# Mutations in a nanobody designed against a Bacillales transferase

Target sequence, a transferase from Bacillales or one domain of it: MIYNFEGQKPDVHESVYLAPNTYIIGNVKLEADVSIWFNSVLRGDNDSIKIGTGTNVQEGTMIHVDEGYPVTIGQNVTIGHNCVIHGCTIEDGALIGMGAIILNGAQIKAGAVIAAGAVVGENKVIEGNMLAAGVPARTLKPVQEELQERILGGAEFYRKNALKFRRAGIL

Starting nanobody (VHH) sequence: QVQLQESGGGLVQAGGSLRLSCVASGRPISALVMVWFRQAPGKERKFVAAIQNEETVYAESVKGRFTISRDNAKNTVHLQMNSLKPEDTAVYYCHSVDLETEEAYWGKGTQVTVSS

Folding the sequences together gives this model.
Amino acid sequence: MIYNFEGQKPDVHESVYLAPNTYIIGNVKLEADVSIWFNSVLRGDNDSIKIGTGTNVQEGTMIHVDEGYPVTIGQNVTIGHNCVIHGCTIEDGALIGMGAIILNGAQIKAGAVIAAGAVVGENKVIEGNMLAAGVPARTLKPVQEELQERILGGAEFYRKNALKFRRAGIL
Amino acid sequence: QVQLQESGGGLVQAGGSLRLSCVASGRPISALVMVWFRQAPGKERKFVAAIQNEETVYAESVKGRFTISRDNAKNTVHLQMNSLKPEDTAVYYCHSVDLETEEAYWGKGTQVTVSS
């Protein structure tokens, strides 16, 4: 469902896949080939949410903002199941592991991997192409080549899978 | 399957204290990330605190006033809330993600009301 809020209308590119039971509210921009999967909520009521081309937001993820803390997500980012994405920046090609919590002012640099269940604290910066894990999240090591390849393949998988679900009429 | 049950909410005057509990079943809490969220009337759920093993993270709004801890023997996580303010009024939810099953769990919540 797409909702206007206080004069702000979501700007959703025609190629975007929105699965059933998704909520896109207010100041939200979804670029080409973005997919938003079942039970996810994107609420751009206090500031903006912008999601770049080819990014997938998996089932049950909540994206919200505070005034002065917009959400900006780059291209070909994978946001795993049941994440809490709040007032942060996530750059191109990053992977946010399922159940991760990313807090206001955090910056996830390009190609970084946030392990499942990690909590990235307010204003924390995770360096590009690094794996971070834990509570609080800490940088552990560079992203391994095998993982880089799986991340690239995963984003493409979701793009193709969104096309399959759209063709099946699951809207 | 994990089930989460919160308790310990109630009415308290500003400056007072409360201790919330969340009892988990189905999995040892030592194997989970345990999180407290809160939802004020008409607002979204907001992060409060998280604990994994001995490591903790707090929202800036509660640092120095709230303490998250766990009791593995009772499979319980606690939130000790001191120096309460009217803006702490909310339903407090226990939350966890089981990393083996990739499932998320939410408790039903417990109401905290701080009167001025």
């Amino acid at each position: 469902m797409i909702y206007n809020f206080e004069g702000q209308k979501p700007d959703v590119h025609e190629s975007v896949y929105l699965a059933p039971n998704t909520y896109i509210i207010g100041n939200v921009k979804l670029e080409a080939d973005v997919s938003i999967w079942f039970n996810s909520v994107l609420r751009g009521d206090n500031d903006s949410i912008k999601i770049g081309t080819g990014t997938n937001v998996q089932e049950g993820t909540m994206i919200h903002v505070d005034e002065g803390y917009p959400v900006t997500i780059g291209q070909n980012v994978t946001i795993g199941h049941n994440c809490v994405i709040h007032g942060c920046t996530i750059e191109d090609g990053a992977l946010i592991g399922m159940g991760a919590i990313i807090l206001n002012g955090a910056q996830i640099k390009a190609g970084a991997v946030i392990a499942a269940g990690a909590v990235v604290g307010e204003n924390k910066v995770i360096e590009g192409n690094m794996l971070a894990a834990g509570v609080p999240a800490r940088t552990l090591k560079p992203v391994q080549e095998e993982l880089q390849e799986r991340i690239l393949g995963g984003a493409e998988f979701y793009r193709k899978n969104a096309l399959k679900f759209r063709r099946a009429g699951i809207l | 399957q994990v089930q989460l049950q919160e308790s310990g909410g109630g009415l308290v005057q500003a400056g007072g204290s409360l201790r919330l509990s969340c009892v988990a079943s189905g999995r040892p809490i030592s194997a989970l990330v345990m999180v407290w969220f809160r939802q004020a009337p008409g607002k979204e759920r907001k992060f409060v605190a998280a604990i994994q093993n001995e490591e903790t993270v707090y929202a800036e709004s509660v640092k120095g006033r709230f303490t998250i801890s766990r009791d593995n023997a009772k499979n319980t996580v606690h939130l000790q809330m001191n120096s309460l303010k009217p803006e702490d009024t909310a339903v407090y939810y226990c939350h966890s993600v089981d990393l083996e099953t990739e499932e998320a769990y939410w408790g039903k919540g417990t109401q905290v009301t701080v009167s001025s």

Both chains are numbered sequentially, without an antibody numbering scheme. The site combines hydrophobic target residues (Val84, Met98, Ile101, Leu103, Val119, Val135, Pro136) with polar ones (Arg43, Asp66, Asn82, Glu122). The nanobody's framework covers the area around target Ile101, its CDR2 loop lies against Val135, and its CDR3 loop against Met98.

Every structure and binding effect here is computed by a prediction model, and none is measured. Each variant is compared with its parent, the best design up to that point.

## Glutamate 55 to glutamine, alanine 59 to glycine

This CDR2 pair is predicted to bind far worse than the starting design. In the parent, Glu55 forms a salt bridge with target Arg138, and Ala59 grazes target Glu122. The variant cannot be placed reliably, and the two effects cannot be separated.

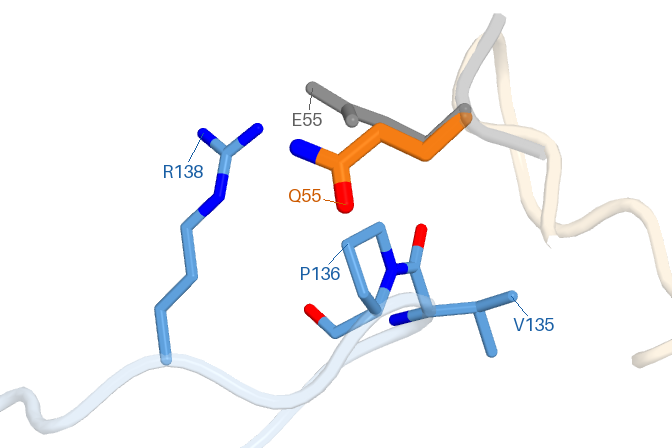
Glutamate 55 to glutamine overlaid on the parent's pose, with the old side chain gray, the new one orange, and target Val135, Pro136 and Arg138 blue. Dashes in these pictures mark polar contacts in a single prediction; a bond that most other predictions lack is treated as absent in the text.

## Valine 97 to leucine, leucine 99 to valine, glutamate 102 to methionine

These CDR3 mutations are predicted to impair binding severely. The parent's Val97 rests on target Met98 and Gly99, its Leu99 on Ala116, and its Glu102 on Met98. Reshaping all three may spoil that fit, although no dependable complex emerges to show how.

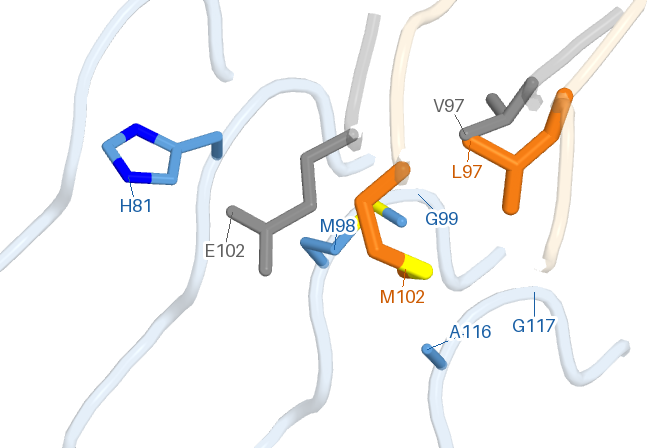
Glutamate 102 to methionine and valine 97 to leucine, overlaid on the parent's pose near target Met98 and Gly99.

## Valine 57 to glycine

This variant scores far below the parent. Val57 in CDR2 sits against target Val119, Val135 and Pro136. The variant's placement is uncertain, but glycine presumably gives up this hydrophobic contact and loosens the backbone.

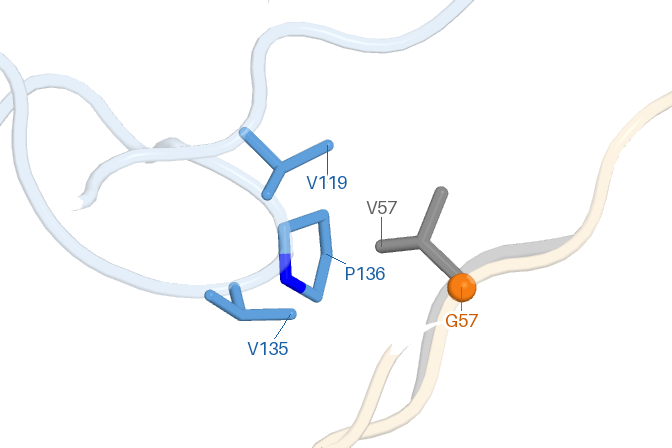
Valine 57 to glycine, overlaid on the parent's pose beside target Val119, Val135 and Pro136.

## Valine 57 to methionine, leucine 99 to isoleucine

The pair is predicted to be strongly deleterious. In the parent, Val57 meets the patch around target Val119, and Leu99 meets target Ala116. Both replacements are hydrophobic, yet the model finds no convincing arrangement, suggesting that shape matters too.

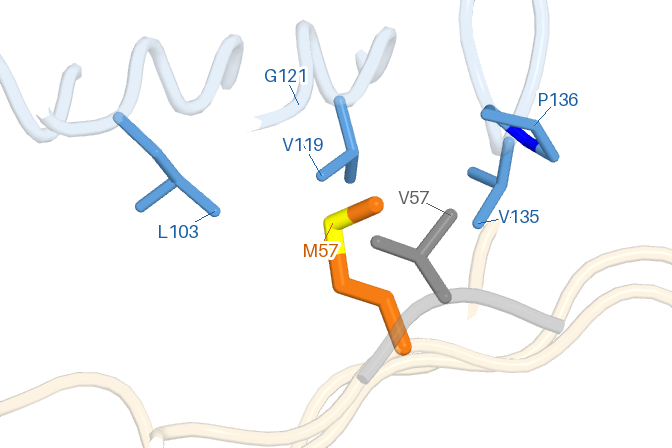
Valine 57 to methionine, with target Leu103, Val119, Val135 and Pro136.

## Glutamine 52 to leucine, glutamate 55 to leucine, alanine 59 to arginine

This CDR2 variant is predicted to bind much worse. It replaces Gln52, which lies on target Val135, removes the charge paired with target Arg138, and adds bulk near target Glu122. Without a trustworthy structure, the cause stays open.

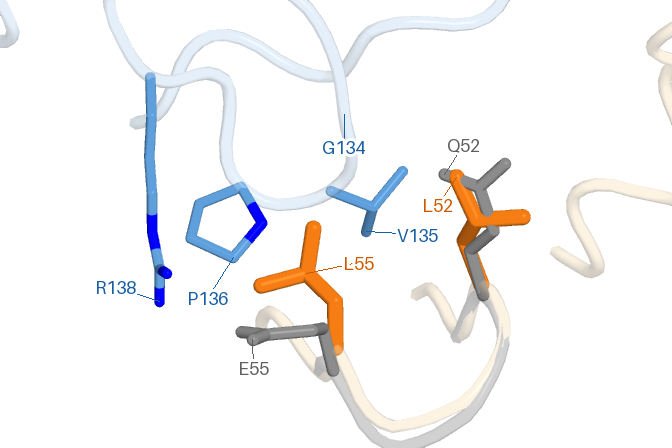
Glutamate 55 and glutamine 52 to leucine, overlaid on the parent's pose near target Val135 and Arg138.

## Glutamate 102 to isoleucine

This mutation is predicted to destabilize the complex greatly. Glu102 in CDR3 leans on target Met98, which might seem to invite a hydrophobic residue. The variant has no clear binding position, and glutamate's polarity may matter to the loop.

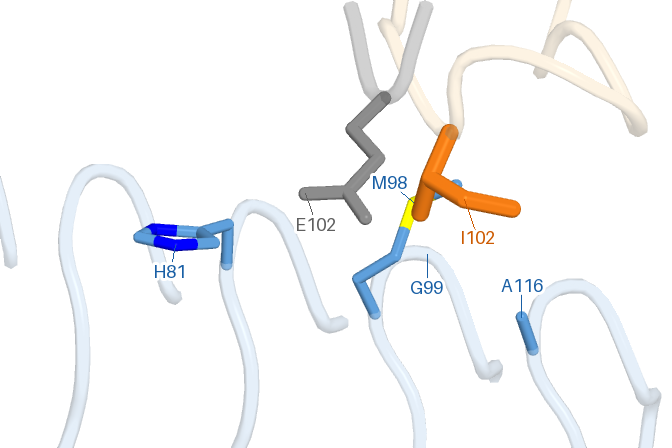
Glutamate 102 to isoleucine, overlaid on the parent's pose near target His81 and Met98.

## Valine 97 to methionine

The variant scores below the parent. Val97 lies against target Met98 and Gly99, and glycine lets a partner approach the backbone closely. Compact valine may suit that space better, though methionine's contacts are unresolved.

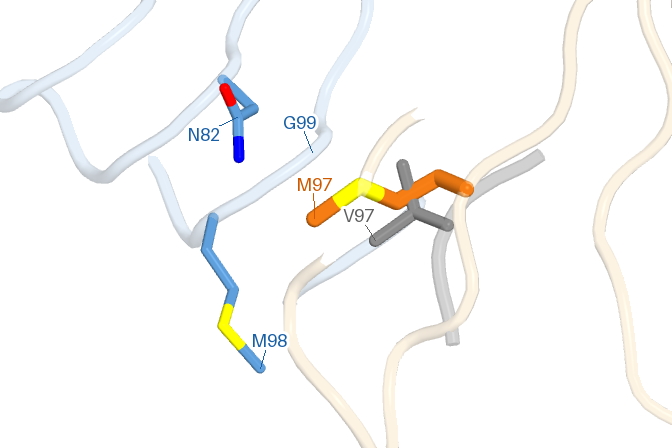
Valine 97 to methionine, with target Asn82, Met98 and Gly99.

## Glutamate 102 to valine

Valine here is predicted to impair binding sharply. The parent's contact with target Met98 gives way to an ill-defined complex. Valine is smaller than isoleucine, so excess bulk alone is an unlikely explanation.

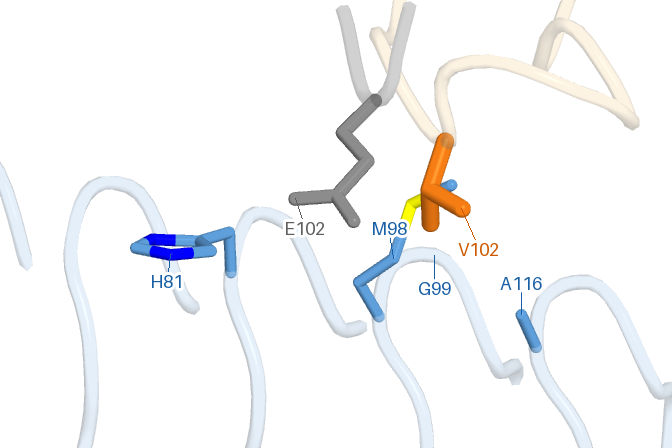
Glutamate 102 to valine, overlaid on the parent's pose near target His81 and Met98.

## Isoleucine 29 to leucine, valine 57 to leucine

Together these are predicted to be deleterious. Ile29 in CDR1 has no persistent target contact, while Val57 meets target Val119, Val135 and Pro136. The variant's orientation is uncertain, and either mutation could be responsible.

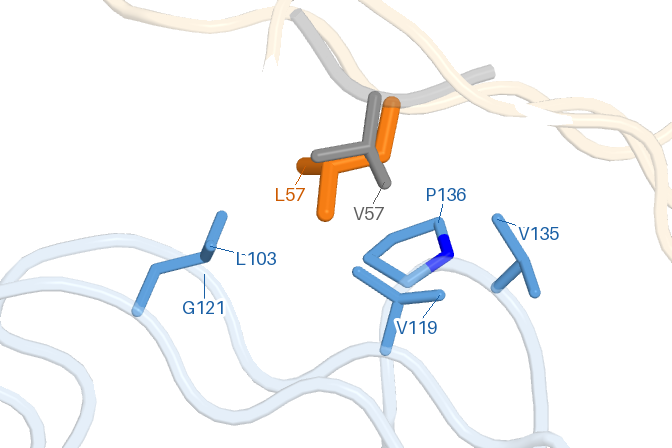
Valine 57 to leucine, with target Val119, Val135 and Pro136.

## Leucine 99 to valine

This variant is predicted to bind far worse. Leu99 in CDR3 contacts target Ala116. Valine might alter that contact or the loop's conformation, but the modelled complex is too uncertain to tell.

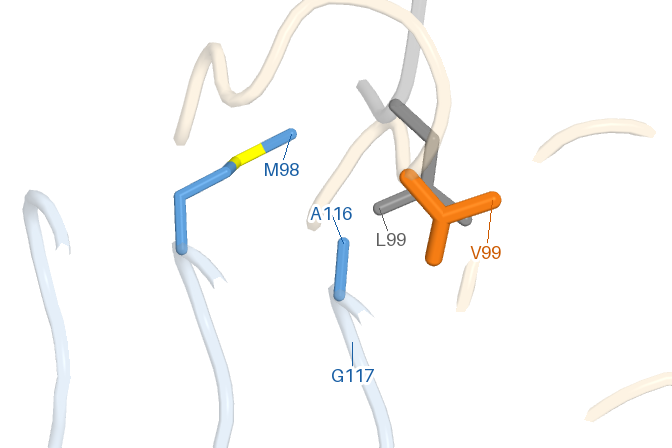
Leucine 99 to valine, overlaid on the parent's pose near target Met98, Ala116 and Gly117.

## Glutamate 102 to leucine

Leucine scores far below the parent, which is still the starting design. No reliable contact replaces that of Glu102 with target Met98. Three aliphatic replacements now fare alike, suggesting a role for glutamate's charge or polarity that the contacts do not reveal.

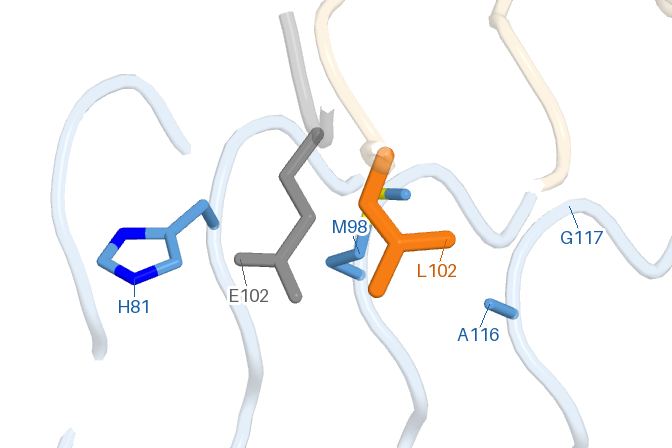
Glutamate 102 to leucine, overlaid on the parent's pose near target His81, Met98 and Ala116.

## Valine 57 to leucine, glutamate 103 to lysine

This pair is predicted to improve binding, and the variant becomes the parent. Leu57 keeps target Val119 and Pro136 but loses Val135, while framework Phe47 loses target Ile101. In CDR3, Lys103 brushes target Asn82, where Glu103 has no lasting contact.

These contacts do not explain the gain. Leu57 scores worse when paired with Leu29, so the accompanying mutation appears to matter, but neither change here is tested alone.

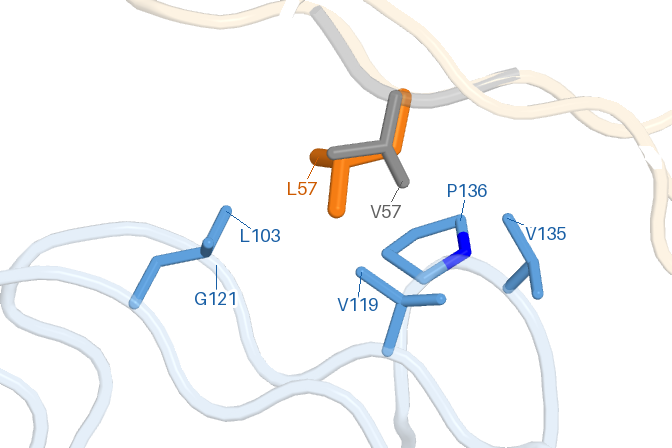
Valine 57 to leucine, with target Leu103, Val119, Val135 and Pro136.

## Threonine 56 to aspartate

The mutation is predicted to be neutral and is not kept. Either residue at this CDR2 position only skims target Val135 and Pro136, so the added charge probably has little to act on.

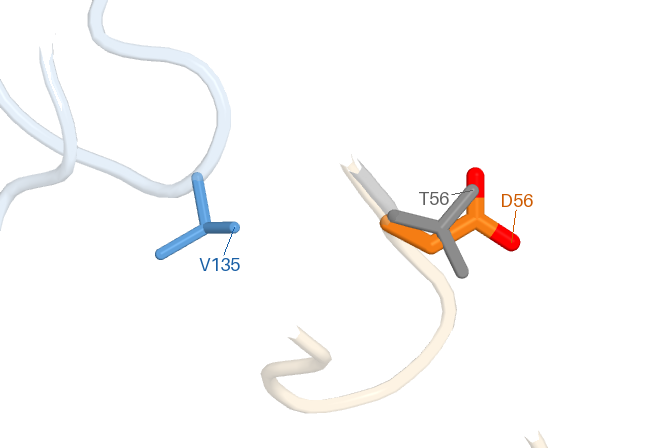
Threonine 56 to aspartate, beside target Val135.

## Alanine 104 to valine

This mutation is predicted to stabilize the complex and is carried forward. Position 104 in CDR3 rests against target Asn82 both before and after. Valine's two extra methyl groups plausibly fill out that existing contact.

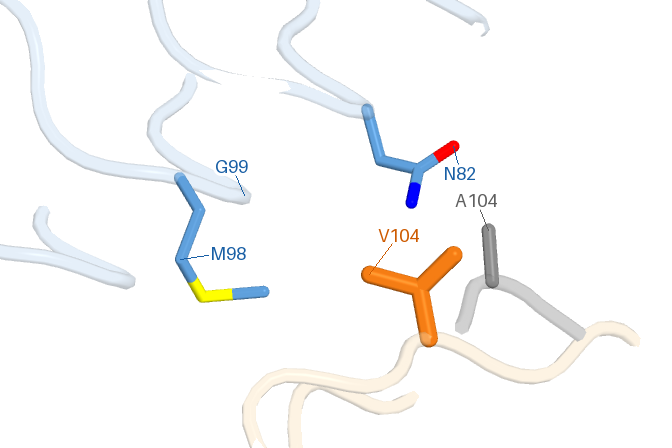
Alanine 104 to valine, with target Asn82, Met98 and Gly99.

## Alanine 31 to valine, glutamate 55 to serine, leucine 99 to threonine

The combination is predicted to bind worse. Ser55 trades the salt bridge to target Arg138 for glancing contacts with Arg138 and Val135, and Thr99 hardly reaches target Ala116. Position 31 in CDR1 has no stable contact either way. Elsewhere, binder Val33 gains target Gly117, while binder Glu60 loses its backbone hydrogen bond to target Glu122. The losses may outweigh that gain.

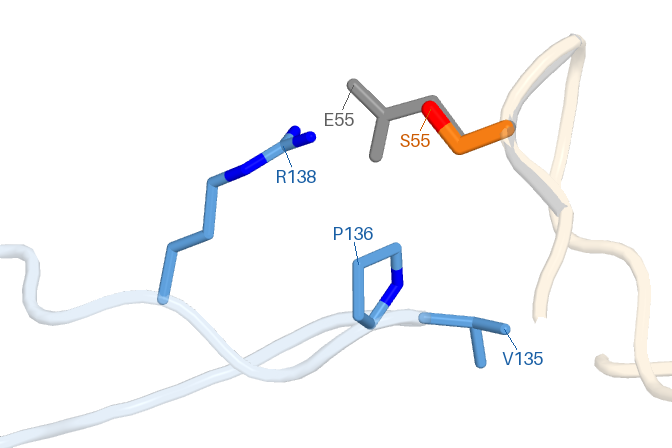
Glutamate 55 to serine, with target Val135, Pro136 and Arg138.

## Isoleucine 51 to tyrosine, threonine 56 to valine

This pair is predicted to be highly deleterious. Both parent residues touch target Val135 only lightly, and the variant finds no settled position. A bulky tyrosine might distort CDR2, though its effect is not isolated.

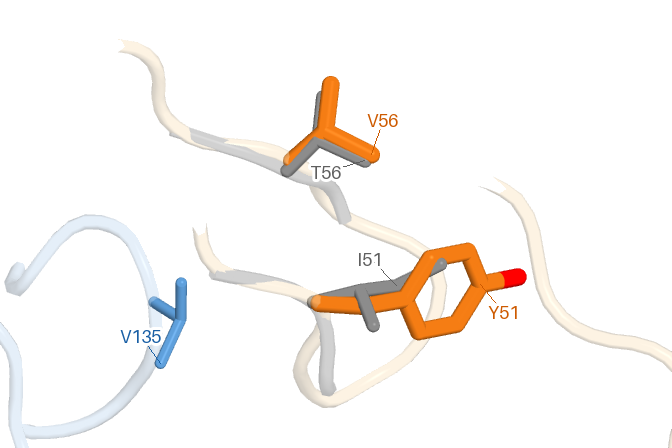
Threonine 56 to valine and isoleucine 51 to tyrosine, overlaid on the parent's pose near target Val135.

## Glutamate 55 to serine, leucine 99 to threonine, threonine 101 to alanine

This variant scores above the parent and replaces it. Ser55 gives up the bridge to target Arg138 and just grazes Val135, while Thr99 maintains the packing against target Ala116. Position 101 in CDR3 has no consistent target contact before or after.

The lower-scoring variant with Ser55 and Thr99 differs only at positions 31 and 101. This suggests an indirect effect, perhaps on loop shape, from gaining Ala101, avoiding Val31, or both.

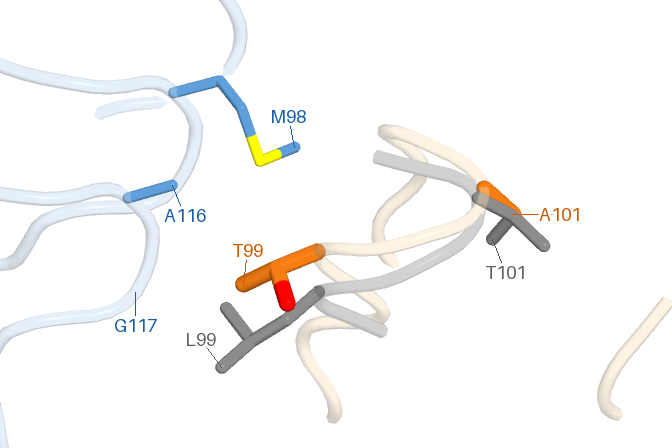
Leucine 99 to threonine and threonine 101 to alanine, with target Met98, Ala116 and Gly117.

## Alanine 50 to tyrosine, glutamine 52 to methionine, valine 104 to threonine

These mutations are predicted to impair binding greatly. In the parent, Ala50 lightly contacts target Val119 and Val135, Gln52 lies on Val135, and Val104 on Asn82. Crowding in CDR2 or a new hydroxyl at 104 could contribute, but no reliable structure distinguishes them.

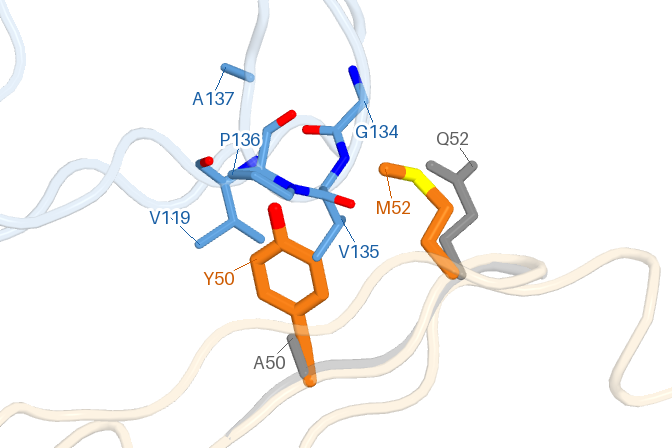
Glutamine 52 to methionine and alanine 50 to tyrosine, overlaid on the parent's pose near target Val119 and Val135.

## The final design

The best design carries Ser55, Leu57, Thr99, Ala101, Lys103 and Val104. It is predicted to bind far better than the start, with a confidently modelled interface.

Final sequence: QVQLQESGGGLVQAGGSLRLSCVASGRPISALVMVWFRQAPGKERKFVAAIQNESTLYAESVKGRFTISRDNAKNTVHLQMNSLKPEDTAVYYCHSVDTEAEKVYWGKGTQVTVSS

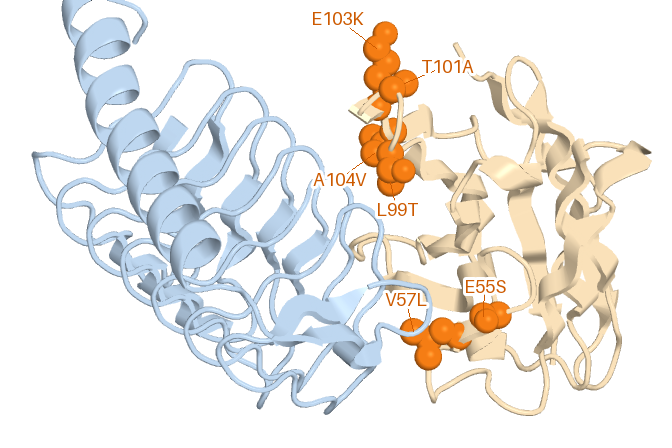
The final complex, with the target pale blue, the binder pale orange, and side chains that differ from the start as orange spheres.

## What the target wants from a binder

The predictions favor a broad hydrophobic contact supported by charge pairs. Binder Val35, Phe37 and Phe47 cover target Val84, Ile101, Leu103 and Val119, with binder Val33 on Gly117 and Trp106 on Met62. Binder Glu44 and Lys46 form salt bridges to target Arg43 and Asp66, and binder Glu60 makes a backbone hydrogen bond with Glu122. Alternatives at these positions are untested.

In the binder's loops, the favored combination has Gln52 against target Val135, an aliphatic residue at 57 against Val119 and Pro136, and compact valines at 97 and 104 against Met98 and Asn82. Val104 is the only gain traced to a single mutation. Leu57 with Lys103, and Ser55 with Thr99 and Ala101, are supported only as sets, the latter doing without the bridge to target Arg138.

The predictions disfavor glycine at 57, methionine at 97, valine at 99, and aliphatic replacements for Glu102, even though that residue is not among the final design's main contacts. Tyrosine at 50 or 51 also warrants caution, although each appears only alongside other mutations.